# Nanobody mutations against ribosomal protein uL29

The target was large ribosomal subunit protein uL29 from Candidatus Terrybacteria.

Target sequence: MNTGLIMDIGDIRGKGDKELLSDLHDQREALRSARFELAAGRKKNIRAIREIRQTIAKMLTVLAERHRSA

Starting nanobody, numbered sequentially along the chain: QVQLQESGGGLVQAGGSLRLSCAKSGRTSGINAMGWFRQAPGKEREFVAAIKLNGGSTNYADSVKGRFTILRDKGMNTAYLQMNSLEPEDTAVYYCAASVLNSLRADSFVFWGQGTQVTVSS

A model of the two together, with the target as the first chain:
């Protein structure tokens, strides 16, 4: 349920580089918004912050693998 | 940054119906779910309904199941909340929300609209 429902590495590997970089940007924007909400007293989104960070990490891993293969 | 704009709020009598719309604009490609929350005076903002933009899975709060329906336009930037059998307890400011996570949990929504007032009179 938790991390298995976010976006698995297989879904990420199915994206082209252009789409993946665009999605990474959107994940970073979401992280900024979630952290702003948390600082404003919304403790309810701590799990979402962790899940967004995990998604970003997976995206960066795939991008790094692709740069090595190129 | 995604921008969310609600519309369709207003005054309606008990037993009536109302349909809210939320348009997303700006940078929207990474948005995977949209939802609706509401906040009555003196209460915390509470989850109402959410829908995944891919596949159309939905989640509803127990208090609105069978009365409210969340819908989306195909491939579009708009979500709708059809509200039927409205009761005075449904009176609240209704907020559109969006998530980059593929999740319908309330805590997954991190982008918010400005809200639209719904008032249900007896």

All structures and outcomes here came from computational prediction, and none was measured in an assay.

## R27H

In the binder's CDR1 loop, Arg27 hydrogen-bonded to target Ser22, lay against His25 and formed a salt bridge with Asp26. R27H was predicted to strengthen binding and was carried forward. His27 hydrogen-bonded to Ser22 and Asp26 and rested against both and His25, while binder Val100 gained contact with Asp26. A compact polar ring may have fitted this helix better than a long, flexible cation.

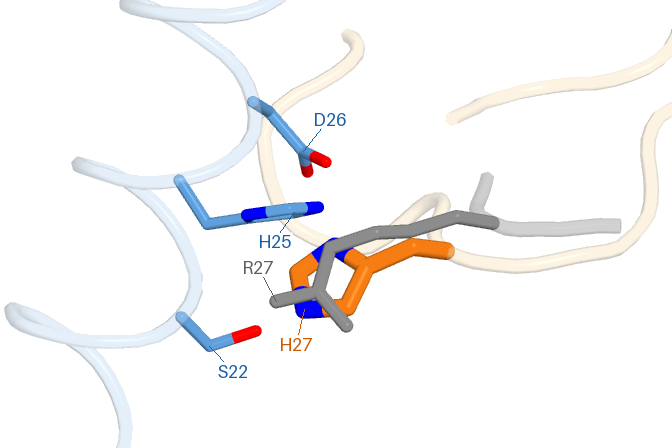
R27H beside target Ser22, His25 and Asp26, with the old side chain gray, the new one orange and target residues blue. In every panel, a dashed line is a polar contact in that particular model; only those that persist from model to model count as bonds in the text.

## G30I+I31L

In CDR1, the Gly30 backbone hydrogen-bonded to target Asp26, which Ile31 only grazed. The predicted call for G30I+I31L was worse than the best design so far. Ile30 contacted target Asp23, Asp26 and Gln27 without that bond, and Leu31 made no stable contact. Binder Trp112 reached Glu37, but Ser29 and Val100 lost hydrogen bonds, suggesting that the loops had shifted.

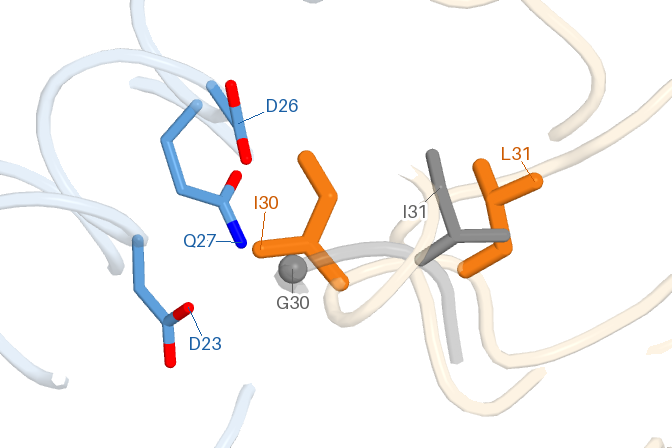
G30I+I31L with target Asp23, Asp26 and Gln27.

## S29G+G30Y

Binder Ser29 hydrogen-bonded to target Ser22 and Asp23, and both it and Gly30 bonded to Asp26 through the backbone. The modeled complex suggested that S29G+G30Y loosened binding. Gly29 had no lasting contact, and Tyr30 merely leaned on Asp26. The lost hydrogen bonds were a likely cause, though neither mutation was tested alone.

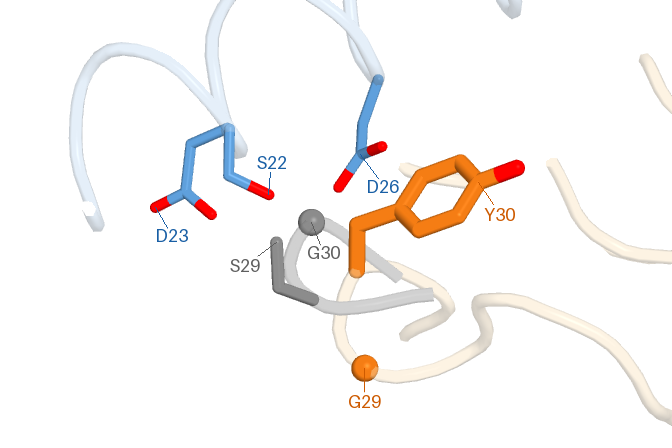
S29G+G30Y with target Ser22, Asp23 and Asp26.

## I31T

Binder Ile31 made only marginal contact with target Asp26. With I31T, the complex was expected to form less readily. Thr31 was equally peripheral, so the contacts did not explain the decline.

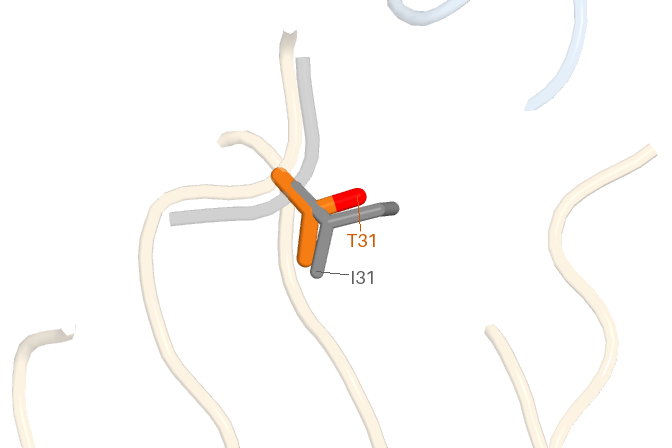
I31T, with no target residue close enough to be drawn.

## L101Q+R105I

In CDR3, Leu101 nestled against target Ala48, Glu51 and Ile52, while Arg105 formed a salt bridge with Glu51 and lay along the like-charged Arg47. Under L101Q+R105I, the predicted interaction was strongly disfavored. The model could not place the binder reliably, plausibly because a hydrophobic contact and a charge pair were removed together.

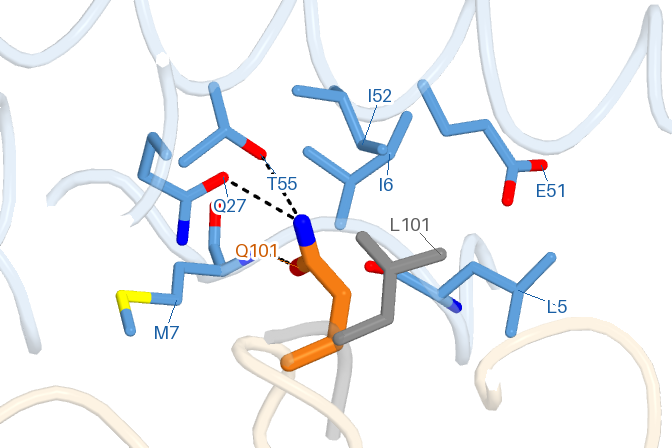
L101Q with target Leu5, Ile6, Met7, Gln27, Glu51, Ile52 and Thr55.

## N32L

Asn32, in CDR1, just brushed target Met7. N32L left predicted binding about the same and was not kept. Leu32 found no consistent partner, suggesting that this position contributed little.

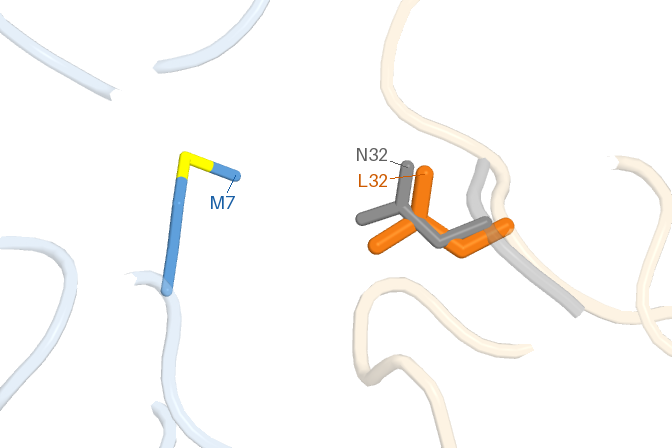
N32L with target Met7.

## L101N+R105N

Binder Leu101 covered target Ala48, Glu51 and Ile52, and Arg105 paired with Glu51. For L101N+R105N, the computed verdict was far worse. No dependable binding geometry emerged. Short, neutral amides probably replaced neither leucine's nonpolar surface nor arginine's reach and charge.

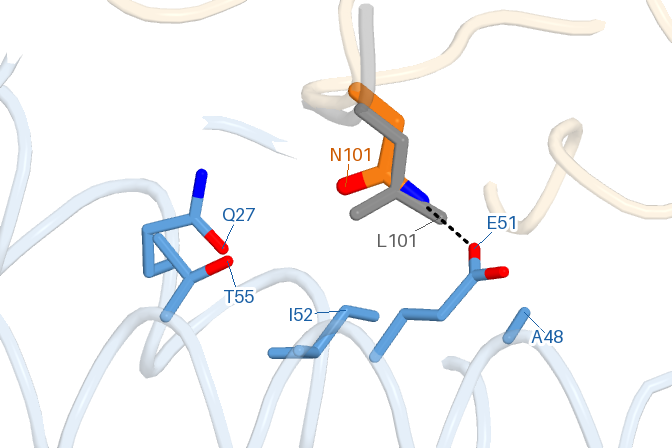
L101N with target Gln27, Ala48, Glu51, Ile52 and Thr55.

## G30R

Binder Gly30 met target Asp26 through a backbone hydrogen bond. Modeling indicated that G30R loosened binding relative to the best design so far. Arg30 kept the bond and touched Asp23 and Asp26, but formed no salt bridge. Binder Val100 lost its Asp26 contact and its bond to Gln27, so the added bulk may have displaced neighboring CDR3.

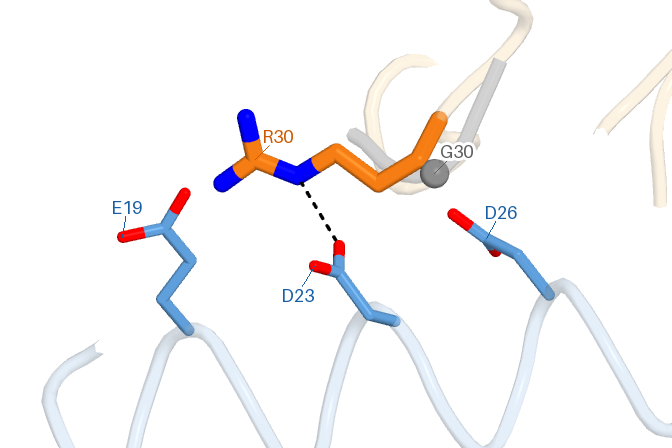
G30R with target Glu19, Asp23 and Asp26.

## G30L+L101I

Binder Gly30 bonded to target Asp26, and Leu101 sat against Ala48, Glu51 and Ile52. With G30L+L101I, the complex was predicted to form less readily. Ile101 kept those partners and added Leu5, and binder Trp112 reached Glu37. Leu30 contacted Asp23, Asp26 and Gln27 but lost the backbone bond, while binder Ser29 lost its bonds to Ser22 and Asp23, and Gln1 left Glu29. Crowding at position 30 was the likelier cause, although L101I was not isolated.

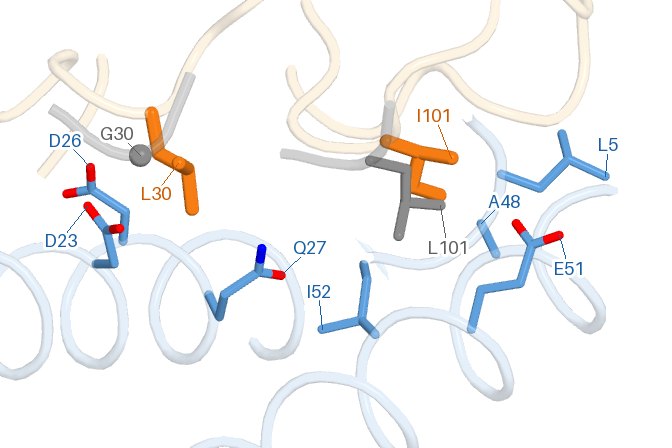
G30L+L101I with target Leu5, Asp23, Asp26, Gln27, Ala48, Glu51 and Ile52.

## N102F

Asn102, in CDR3, touched Leu5 in the target's N-terminal loop. Under N102F, the modeled interaction was favored, and the mutation joined R27H in the best design so far. Phe102 lay across Leu5, Ile6 and Met7 and formed a backbone-to-backbone hydrogen bond with Leu5. Covering this hydrophobic stretch apparently outweighed the loss of binder Phe111's contact with Ser33.

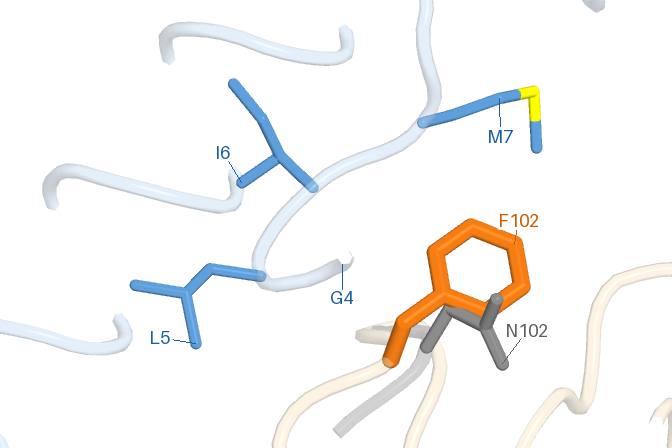
N102F with target Gly4, Leu5, Ile6 and Met7.

## H27S+R105K

Binder His27 engaged target Ser22, His25 and Asp26, while Arg105 lay against Arg47 and paired with Glu51. H27S+R105K greatly weakened predicted binding. Ser27 retained only a hydrogen bond to Asp26, and Lys105 lost the salt bridge and scarcely reached Arg47. New polar links from binder Asp107 and Ser108 to Arg47 did not compensate. Positive charge alone seemed insufficient at position 105, though H27S may have shared the cost.

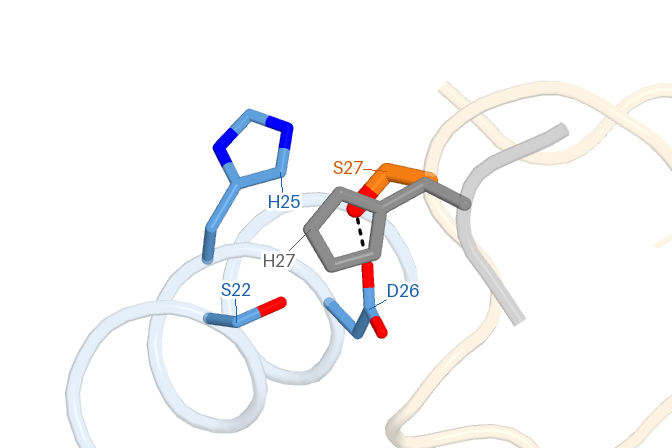
H27S with target Ser22, His25 and Asp26.

## R105Y

Binder Arg105 ran alongside target Arg47 and formed a salt bridge with Glu51. The prediction for R105Y was far worse, and the binder's placement became uncertain. Tyrosine offered bulk but no charge, so this single mutation pointed to the Glu51 salt bridge as an anchor.

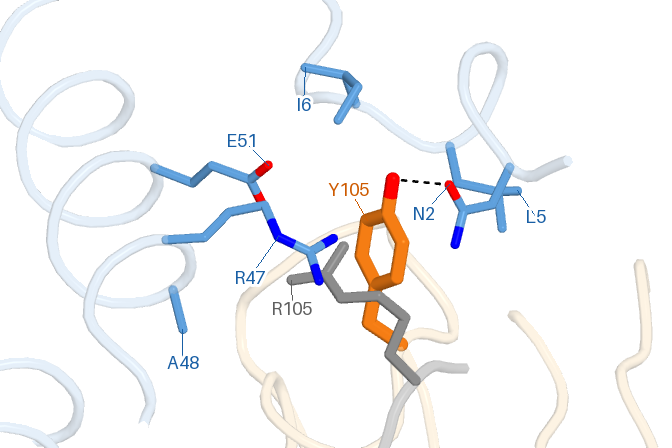
R105Y with target Asn2, Leu5, Ile6, Arg47, Ala48 and Glu51.

## L101G

Binder Leu101 rested on target Ala48, Glu51 and Ile52. The model suggested that L101G loosened binding sharply, and it yielded no trustworthy arrangement of the complex. Removing the side chain probably left a hydrophobic patch uncovered and made CDR3 more flexible.

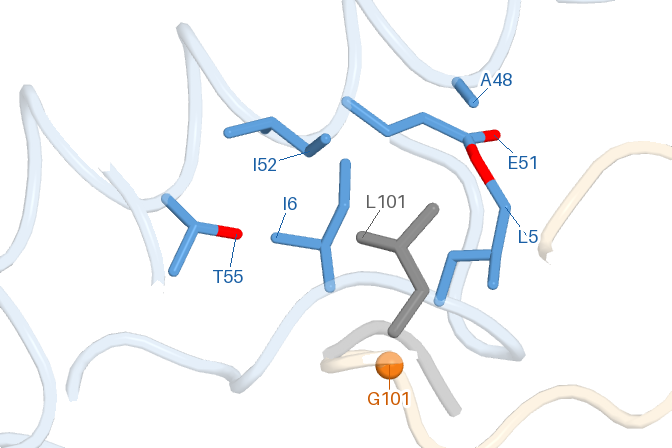
L101G with target Leu5, Ile6, Ala48, Glu51, Ile52 and Thr55.

## I31M+V110F

Binder Ile31 skimmed target Asp26, while Val110, in CDR3, contacted Ala30 and Ala34 and made a backbone hydrogen bond to Ser33. With I31M+V110F, the complex was expected to form more readily, and both mutations were carried forward.

Met31 settled against Asp26. Phe110 gave up the backbone bond and Ala30 but spanned Ser33, Ala34, Glu37, Ala48 and Ile52. In CDR1, Gly30 gained a backbone bond to Asp23, His27 drew away from His25 and Asp26, and Ser29 lost its bond to Ser22. An aromatic ring bridging the target's helices was a plausible benefit, but neither mutation could be credited separately.

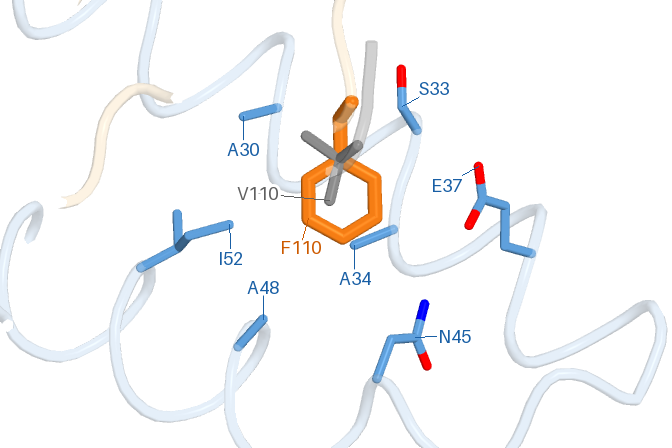
V110F with target Ala30, Ser33, Ala34, Glu37, Asn45, Ala48 and Ile52.

## F102H+D107N

In CDR3, Phe102 covered target Leu5, Ile6 and Met7, and Asp107 touched Lys44 and Asn45. Under F102H+D107N, the computed interaction was disfavored. His102 held Leu5 and Ile6 but lost Met7. Asn107 kept its neighbors and added a hydrogen bond to the Lys44 backbone. Reduced hydrophobic coverage may have outweighed that gain.

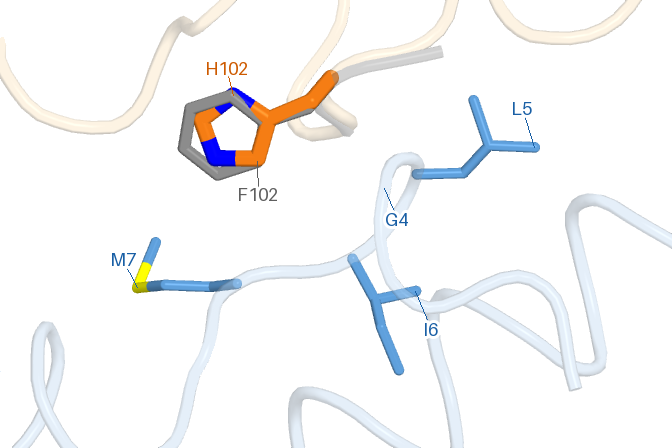
F102H with target Gly4, Leu5, Ile6 and Met7.

## F102H

Binder Phe102 lay over target Leu5 through Met7 and bonded to the Leu5 backbone. F102H alone weakened predicted binding, so D107N was not needed for a decline. The backbone bond survived, but the Met7 contact again disappeared. The smaller, more polar ring probably suited this nonpolar loop less well.

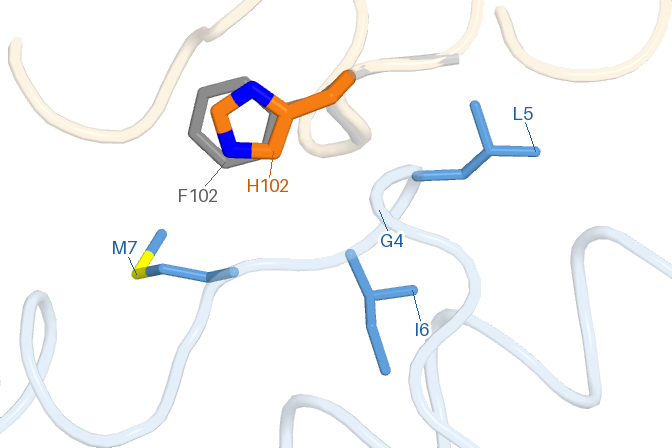
F102H with target Gly4, Leu5, Ile6 and Met7.

## G30K

The backbone of binder Gly30 now hydrogen-bonded to target Asp23. The predicted call for G30K was far worse. Lys30 lost that bond and hardly reached Asp23, while binder Ser29 switched its hydrogen bond from Asp23 to Asp26. Despite the nearby acids, this position appeared to need glycine's small size or backbone freedom more than a positive charge.

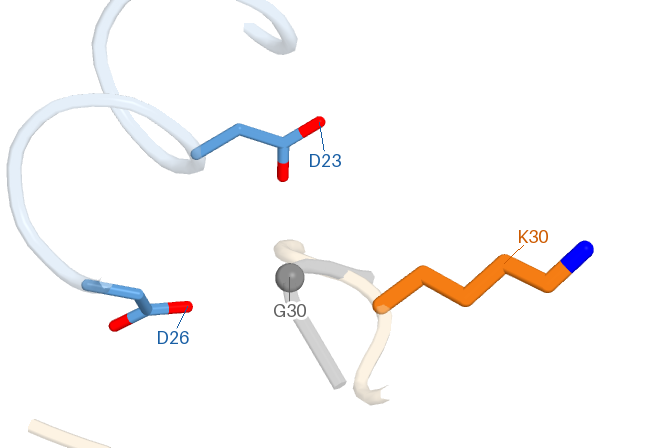
G30K with target Asp23 and Asp26.

## The final design

The best design overall carried R27H+I31M+N102F+V110F. It was predicted to bind far better than the starting nanobody, with moderate confidence in the modeled interface.

Final sequence: QVQLQESGGGLVQAGGSLRLSCAKSGHTSGMNAMGWFRQAPGKEREFVAAIKLNGGSTNYADSVKGRFTILRDKGMNTAYLQMNSLEPEDTAVYYCAASVLFSLRADSFFFWGQGTQVTVSS

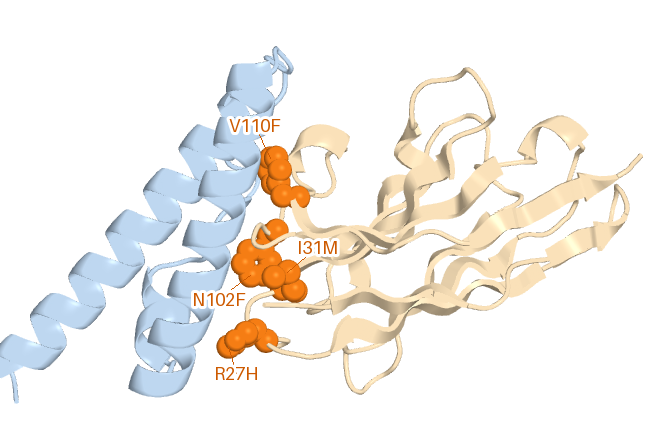
The final complex, with the target pale blue, the binder pale orange and side chains that differ from the start as orange spheres.

## What the predictions favored

CDR3 supplied the main anchors. The predictions favored hydrophobic leucine at binder position 101 against target Ala48 and Ile52, arginine at 105 to pair with Glu51, and phenylalanine at 102 over Leu5, Ile6 and Met7. Phenylalanine at 110, between the target's helices, was favored together with methionine at 31. Binder Val100 and Phe111 flanked target Ala30 but were never varied.

Along the polar helix face bearing target Ser22, Asp23 and Asp26, the predictions favored close hydrogen bonding from CDR1, with histidine at 27, serine retained at 29 and glycine at 30.

The changes to avoid were adding a bulky side chain at position 30, even a positive one, replacing Arg105, removing the hydrophobic side chain at 101, and placing a polar residue at 102 or threonine at 31.